# Mutating a nanobody against an acylphosphatase

Target, an acylphosphatase from Actinomycetes: MSTQVRALIWVEGTVQGVGYRWWVTQHAERLGLVGHARNLSDGRVEIEAQGGSEAVQELIDMVTERRPRARRPGYTTGFLVEHHPPRPRAAGFHPW

Starting nanobody, numbered sequentially along the chain: QVQLQESGGGLVQPGGSLRLSCTASESISSLTRMGWYRQISGKERELVARIYTLTGITDYSDSVKGRFTITRDNTKNTVYLQMNSLKRGDTAVYYCNAGVYKSGRVEEIWGQGTQVTVSS

Predicted complex (target, then binder):
């Protein structure tokens, strides 16, 4: 079994209004992660991802890539990642 | 540190095929992704193809879709790039690339490159 971890990720760039939150949600679900992707009023997207450590690492790789391929909307100019203890009873991944 | 070794480059006629290989010095299951970039003379490196470790999701640049295929063999720690229907515009140095998660971020690892030349 993989170690459970939780990451909060804030992504800057052309990430709002381009389908980015939905793309993040789709890939997080494929990875079996719980959490959310949420547009912030300052133009960033906040991503919470909880699950196995390798799955969280893969999501971080996917969502922080500066200029993605045609399949990921938008582009990233900056990001921050923080690690936090897992939340008990977390369920689902939500595109808030 | 993980090392990447490319092979399979060479000279081929337009319409021909080549298969590139990239072997990692450690298990490729410890990498977030592996893939191929290329540098056409006088241009910046560009992504060619990439495969993510857990999901198996592949990405291709538009210029190679339908002609190139990335695959992997975890037992040999190797990814392959099958290049079909090669065009003169595919002439470039092809670099293997991998991602590894360290200290809160993904760091990139590069191979030394292998030359592919498409010429009649």
């Amino acid at each position: 079994m993989s170690t459970q971890v939780r990451a909060l990720i804030w992504v800057e760039g052309t990430v709002q209004g381009v389908g980015y939150r939905w793309w993040v949600t789709q890939h997080a679900e494929r990875l079996g992660l719980v959490g959310h992707a949420r547009n912030l009023s300052d133009g960033r997207v906040e991503i919470e991802a909880q699950g196995g450590s390798e799955a969280v690492q893969e999501l971080i790789d996917m969502v922080t890539e500066r200029r993605p391929r045609a399949r990921r909307p938008g582009y990233t100019t900056g990001f921050l990642v923080e690690h936090h203890p897992p939340r008990p009873r977390a369920a689902g991944f939500h595109p808030w | 540190q993980v090392q990447l070794q490319e092979s399979g480059g060479g000279l081929v006629q337009p319409g021909g095929s080549l298969r590139l290989s990239c072997t990692a010095s450690e298990s490729i299951s410890s990498l977030t992704r592996m893939g191929w970039y290329r540098q056409i003379s006088g241009k910046e490196r560009e992504l060619v193809a990439r495969i993510y470790t857990l999901t198996g999701i592949t990405d291709y640049s538009d210029s190679v879709k339908g002609r190139f295929t990335i695959t992997r063999d975890n037992t040999k720690n190797t990814v392959y790039l099958q290049m079909n229907s090669l065009k003169r515009g595919d002439t470039a140095v092809y670099y293997c690339n991998a991602g590894v998660y360290k200290s809160g971020r993904v760091e990139e690892i590069w191979g030394q490159g292998t030359q592919v030349t498409v010429s009649s």

All structures and binding effects described here are computed by a model, not measured.

## Y52W

Y52, in the binder's CDR2, lies against E58 and M62 of a target helix. With tryptophan in its place, the modelled interaction gets stronger. W52 keeps those contacts and also reaches D61, while binder T32 gains contact with target E58, and binder D59 with target A70. The larger ring probably covers more of the helix surface. This variant becomes the current lead.

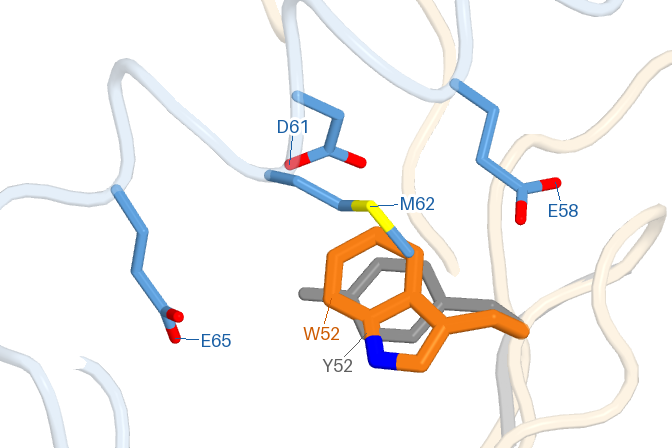
Y52W beside E58, D61, M62 and E65, with the old side chain gray, the new one orange and target residues blue. Dashes in these pictures mark polar contacts in a single prediction; some don't hold up in repeat predictions, and the text doesn't count them.

## R50Y and V106N

Binder R50, in CDR2, forms a salt bridge with target E65, and V106, in CDR3, rests on target D61. The predicted effect of replacing both is strongly negative. The model cannot place the variant reliably. Tyrosine cannot supply the charge that pairs with E65, a plausible cause, although the asparagine may also contribute.

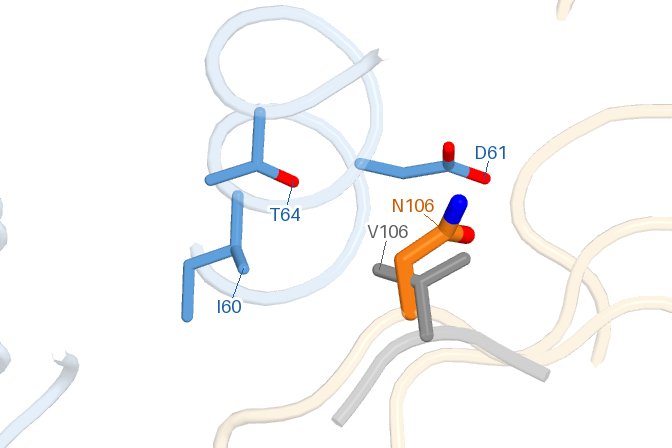
V106N laid onto the earlier pose, near target I60, D61 and T64.

## W52F, L54I and G99L

Binder W52 covers target E58, D61 and M62. Binder L54 sits among target L31, E54, A55 and E58, with a backbone hydrogen bond to E58, while G99 in CDR3 only grazes D61. This variant comes out far behind in the prediction, with no dependable binding arrangement. A smaller ring, altered branching and new bulk in place of glycine could each disturb the fit.

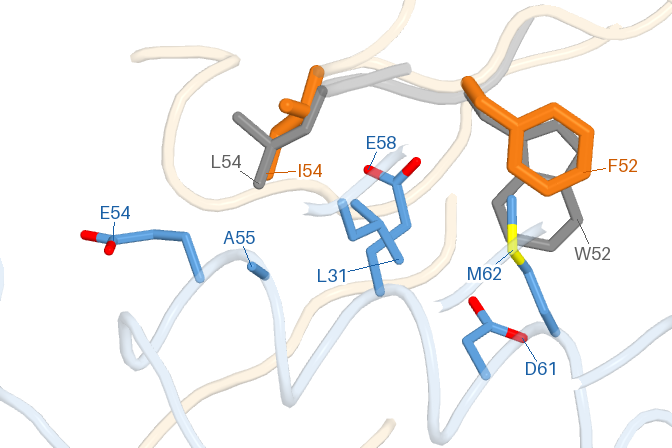
L54I and W52F laid onto the earlier pose, with target L31, E54, A55, E58, D61 and M62.

## D59N

D59, in the binder's CDR2, touches A70 in a target loop. On changing it to asparagine, the modelled interaction gets much weaker, and the pose becomes uncertain. Contact with an alanine hardly explains this. Since the two side chains have nearly the same shape, the negative charge may be what matters, perhaps because target R69 and R71 flank A70.

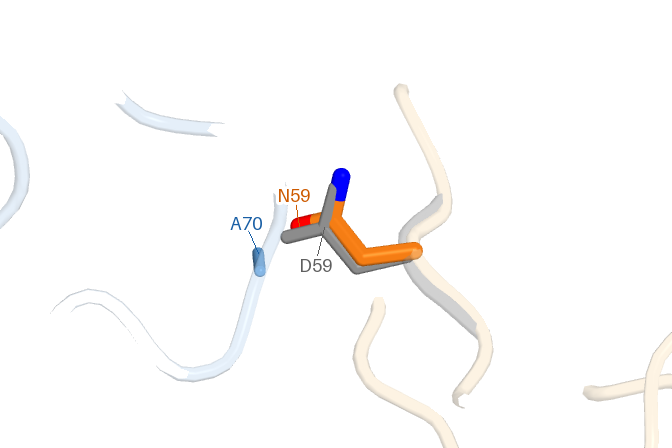
D59N laid onto the earlier pose, next to target A70.

## T55S and V106P

Binder T55, in CDR2, touches target L31 and hydrogen-bonds to E58 through both backbone and side chain. Binder V106 lies on target D61. Together the mutations have a large negative predicted effect, leaving no trustworthy pose. Serine retains the hydroxyl, whereas proline removes a backbone NH and restricts the chain, so distortion of CDR3 is the likelier explanation.

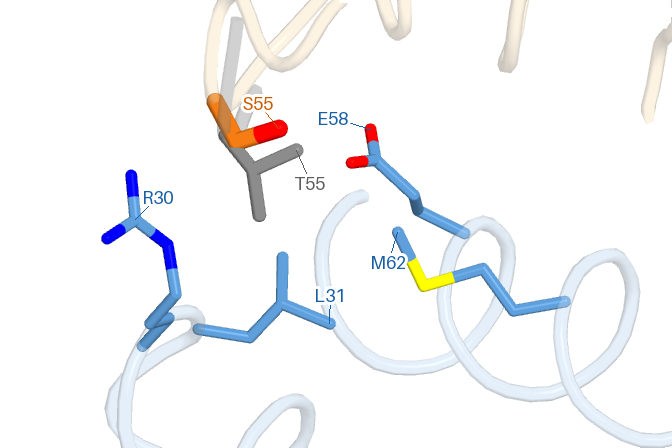
T55S laid onto the earlier pose, among target R30, L31, E58 and M62.

## T55S and I57V

The same change to binder T55, which contacts target L31 and E58, is now paired with shortening binder I57, which rests on target R30. The pair comes out ahead in the prediction. S55 preserves the bonds to E58 and touches R30 as well as L31, and V57 meets both H27 and R30. Each residue is smaller by one carbon, which may let CDR2 settle against the helix bearing H27, R30 and L31. Neither mutation can be credited alone, and both enter the current lead.

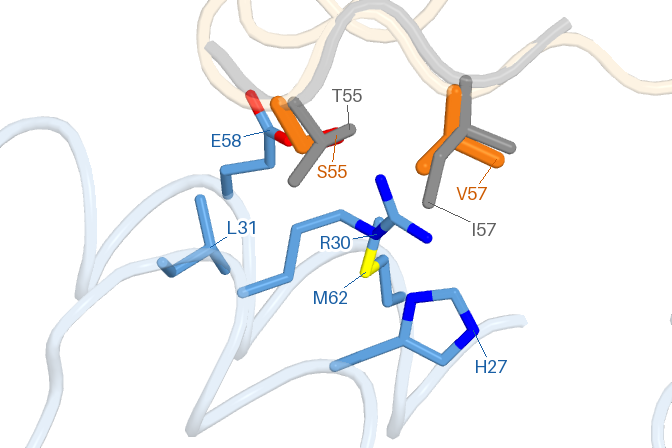
T55S and I57V with target H27, R30, L31, E58 and M62.

## V106T

Threonine puts a hydroxyl in place of one methyl of binder V106, which leans on target D61. The modelled interaction gets weaker. T106 hydrogen-bonds to target Q57 and D61, and CDR2 gains contacts with R30 and M62. In the binder's CDR1, however, T32 loses its packing against Q57 and E58, and R33 its packing against D61. The new bonds apparently fail to repay that loss in this setting.

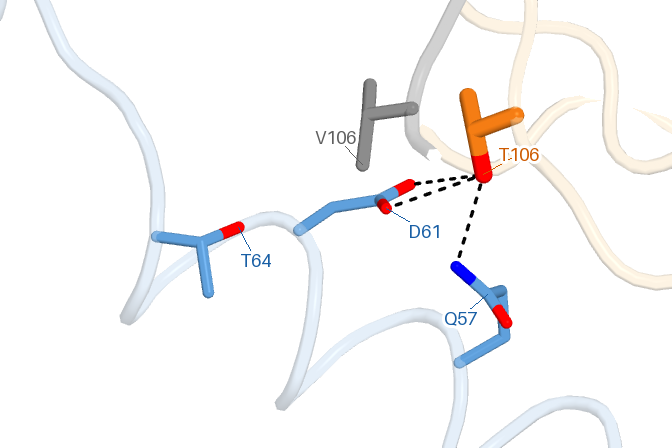
V106T beside target Q57, D61 and T64.

## G104N and V106T

Binder G104, in CDR3, has no consistent contact with the target. Its mutation accompanies the same replacement of V106 over target D61. The predicted effect is negative. N104 merely brushes target Q57 and H83, while T106 bonds as before and the same CDR1 packing disappears. Despite new contacts from binder V57 to target M62 and from binder Y101 to target E54, asparagine does not rescue the threonine variant.

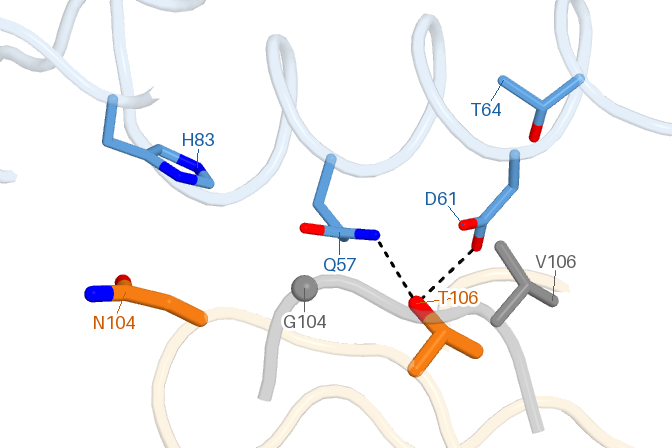
V106T and G104N near target Q57, D61, T64 and H83.

## T53L, L54V and V106T

Binder T53 and L54 both hydrogen-bond to target E58 through their backbones, and L54 also nestles against target L31, E54 and A55. Binder V106 contacts D61. With all three replaced, the modelled interaction gets stronger. The backbone bonds survive, and V54 adds packing against E58. T106 now bonds to D61 without engaging Q57, and CDR1 keeps its contacts.

Because V106T alone is unfavorable in the prediction, the CDR2 changes probably either outweigh its cost or give it a better setting. All three mutations are carried into the current lead.

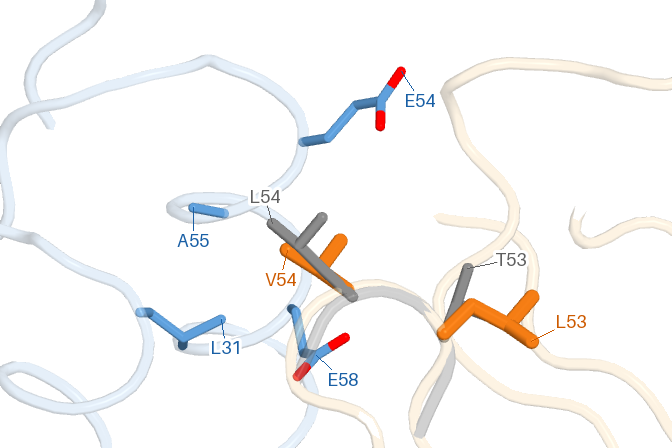
L54V and T53L with target L31, E54, A55 and E58.

## W52N

Asparagine replaces the binder tryptophan that spans target E58, D61 and M62. The variant falls far behind in the prediction, and no convincing complex emerges. A small polar side chain presumably cannot cover the methionine and the carbon portions of the acidic residues as a broad ring does.

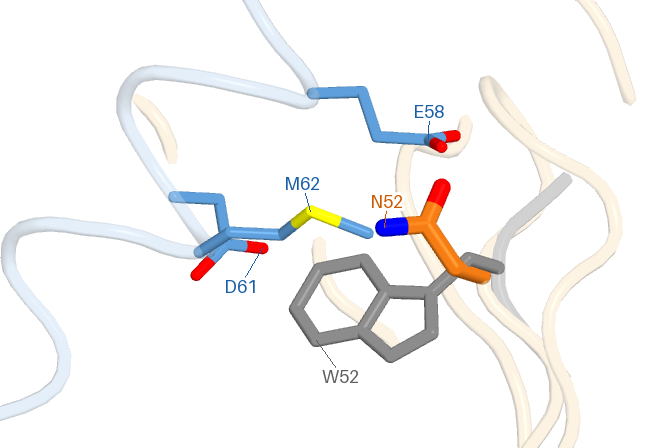
W52N laid onto the earlier pose, facing target E58, D61 and M62.

## G104A and E108A

In the current lead, binder G104 skims target strand residues F79, V81 and H83, and E108 in CDR3 forms a salt bridge with target R69. The predicted effect of the two alanines is strongly negative. A104 makes only glancing contact with Q57 and H83, and A108 has no stable partner. Binder T106 gains a bond to Q57, but S29, T32 and R33 in CDR1 all lose packing. The missing salt bridge is a likely cause, though glycine's flexibility may also matter.

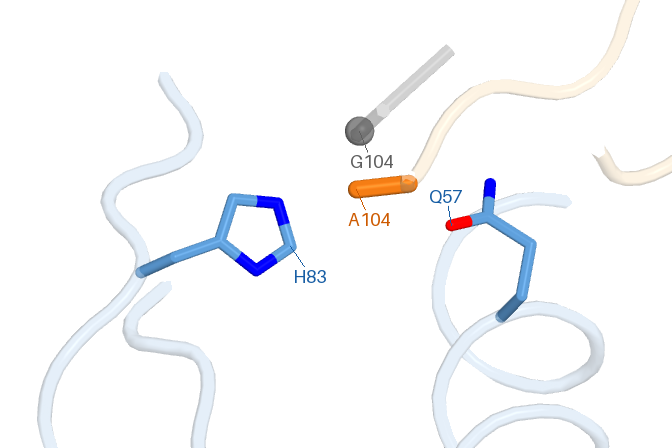
G104A near target Q57 and H83, with the old binder laid onto the new pose.

## Y101P

Y101, in the binder's CDR3, lies against target Q57, I60 and H83 and hydrogen-bonds to H83. With proline here, the modelled interaction becomes much weaker. P101 reaches only Q57. Binder T106 picks up a bond to Q57, while S29 and R33 lose packing against target E54 and D61, respectively. Tyrosine's length and hydroxyl seem to suit the span from the target helix to the neighboring strand.

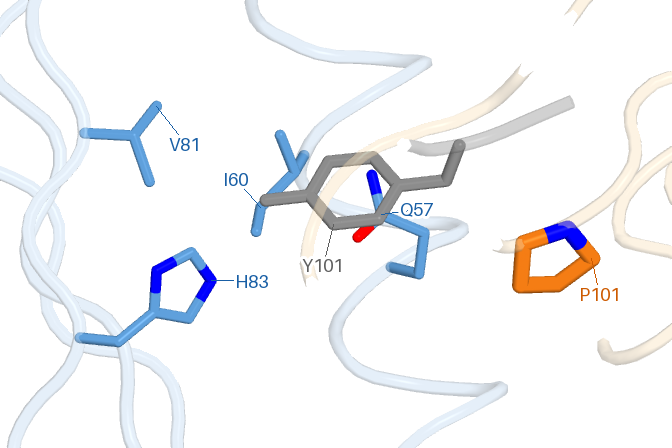
Y101P with target Q57, I60, V81 and H83.

## T32S, L53T and G104N

Binder T32 fits against target Q57, E58 and D61 and hydrogen-bonds to D61. Binder L53 makes a backbone bond to E58, and G104 lightly touches target F79, V81 and H83. This combination comes out far behind in the prediction. The nanobody shifts, and all three new residues make only marginal contact. Binder S29, R33 and framework Y37 lose packing too. The missing methyl at position 32 may loosen the fit, but its effect is not isolated.

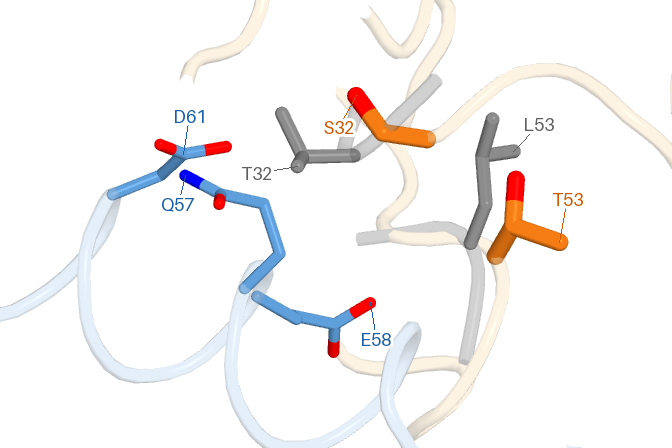
T32S and L53T near target Q57, E58 and D61.

## S29Q, S55I and D59N

Binder S29 touches target E54, S55 contacts target R30 and L31 while bonding to E58, and D59 meets target A70. The predicted effect is large and negative, and the model finds no reliable placement. D59N alone has already done this in an earlier background. Isoleucine also removes a hydroxyl that bonds to E58, while the role of S29Q cannot be read from this result.

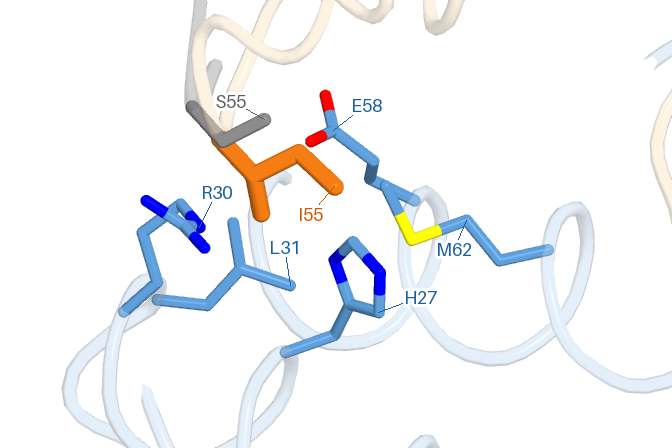
S55I laid onto the earlier pose, with target H27, R30, L31, E58 and M62.

## T32S, S55T and V57I

This variant trims binder T32, which contacts target Q57, E58 and D61. It also restores the starting residues at binder positions 55 and 57, where serine and valine face target H27, R30, L31 and E58. The modelled interaction gets much weaker, with no well-defined pose. T55 and I57 are compatible with the starting complex, so the difficulty probably involves T32S or their fit with the other accumulated mutations.

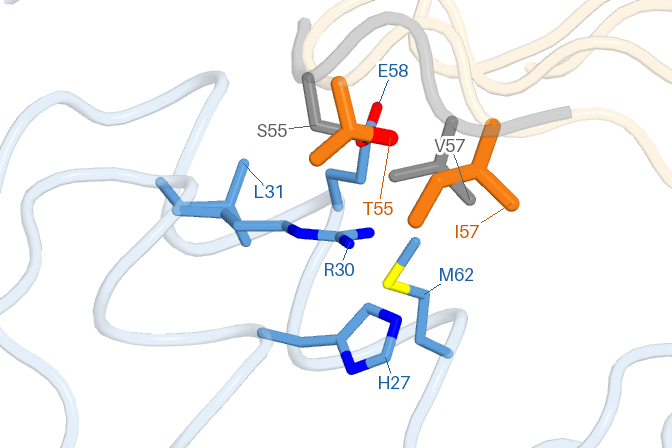
S55T and V57I with target H27, R30, L31, E58 and M62.

## W52I

Isoleucine offers a branched, nonpolar replacement for binder W52, which lies across target E58, D61 and M62. The prediction puts this variant far behind and cannot settle on a pose. Taken with W52N, this suggests that hydrophobicity is not enough and that the site favors a large, flat side chain.

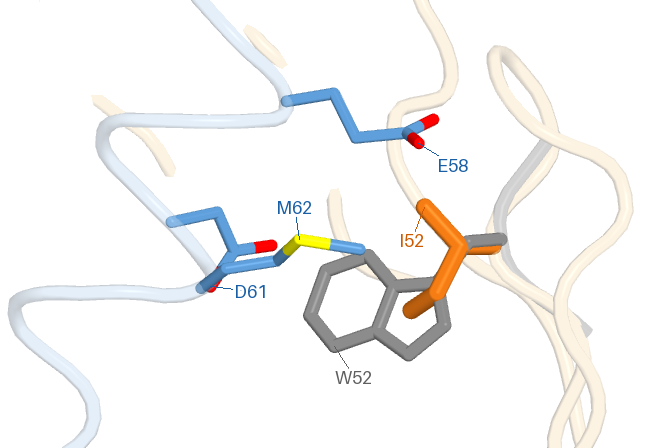
W52I laid onto the earlier pose, beside target E58, D61 and M62.

## T32S, W52Y and V57I

Binder T32 and W52 both contact target E58 and D61, with T32 also reaching Q57 and W52 reaching M62. Binder V57 rests on target H27 and R30. The predicted effect of changing all three is strongly negative. S32 retains only D61, Y52 gives up D61 but hydrogen-bonds to E65, and I57 keeps valine's partners. Binder S55 and D59 gain hydrogen bonds, yet S55 and Y37 lose packing. The added polar contacts apparently cannot compensate for a looser fit.

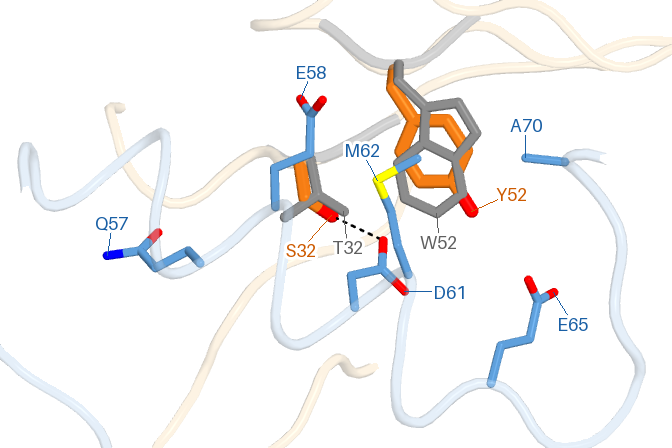
W52Y and T32S with target Q57, E58, D61, M62, E65 and A70.

## E108Y

Tyrosine replaces binder E108, the salt-bridge partner of target R69. The modelled interaction is much weaker as a result. Y108 only grazes target D61. Binder R33 gains a salt bridge to E65 and T106 a bond to Q57, but S29 and T32 lose packing against the target helix. As with the alanine variant, removing the charge coincides with poorer CDR1 contact, suggesting that the link to R69 helps orient the nanobody.

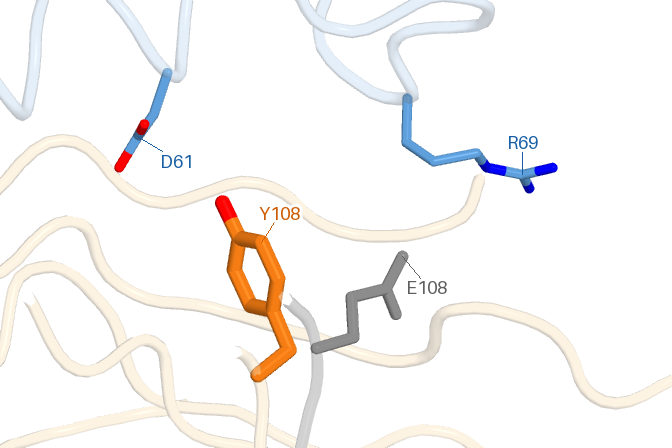
E108Y near target D61 and R69.

## S29K and Y101N

Binder S29 touches target E54, and Y101 bridges target Q57, I60 and H83. The double mutant comes out behind in the prediction. K29 scarcely reaches E54 and Q57 and forms no salt bridge, despite its positive charge. N101 keeps only Q57. Losing I60 and H83, as proline also does, probably accounts for part of the decline.

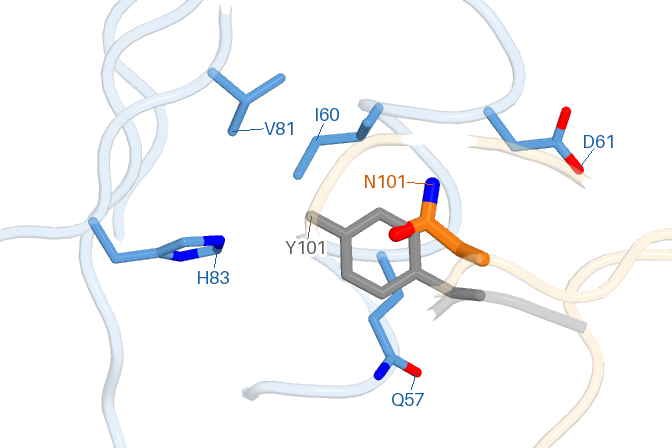
Y101N with target Q57, I60, D61, V81 and H83.

## The resulting design

The best design overall carries Y52W, T53L, L54V, T55S, I57V and V106T. It comes out far ahead of the starting nanobody in the prediction, and its interface is modelled with confidence.

Final sequence: QVQLQESGGGLVQPGGSLRLSCTASESISSLTRMGWYRQISGKERELVARIWLVSGVTDYSDSVKGRFTITRDNTKNTVYLQMNSLKRGDTAVYYCNAGVYKSGRTEEIWGQGTQVTVSS

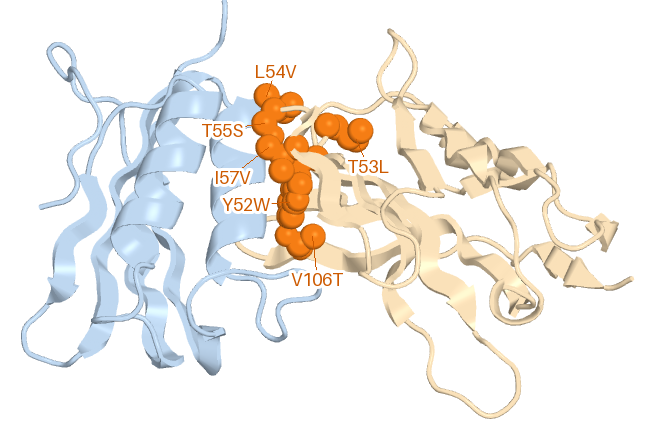
The whole final complex, with the target pale blue, the binder pale orange and the side chains that differ from the start shown as orange spheres.

## What this target wants from a binder

The predictions favor a close fit along the target helix from E54 to M62. Tryptophan is the preferred residue tried at binder position 52, covering E58, D61 and M62. The backbone of binder residues 53 to 55 and a small hydroxyl side chain at 55 hold E58. Compact V54, S55 and V57 suit the surface around target H27, R30 and L31, although they and L53 are supported only in combinations.

Target D61 is engaged by binder T32, R33 and T106, with threonine at 106 coming out ahead only alongside T53L and L54V. Every variant with T32S falls far behind, though none tests it alone. Binder position 101 favors tyrosine, which reaches target I60 and H83. Around the edge, the predictions support keeping the binder's charges, with R50 paired to target E65, E108 paired to R69, and D59 beside A70. Framework residues Y37 and L47 also contact R69.

The changes to avoid, on these predictions, are nonaromatic residues at 52, short side chains at 101, loss of the acids at 59 or 108, and proline at the CDR3 contact positions tried. Extra hydrogen bonds deserve caution when they cost packing, since several variants gain them and still have weaker modelled binding.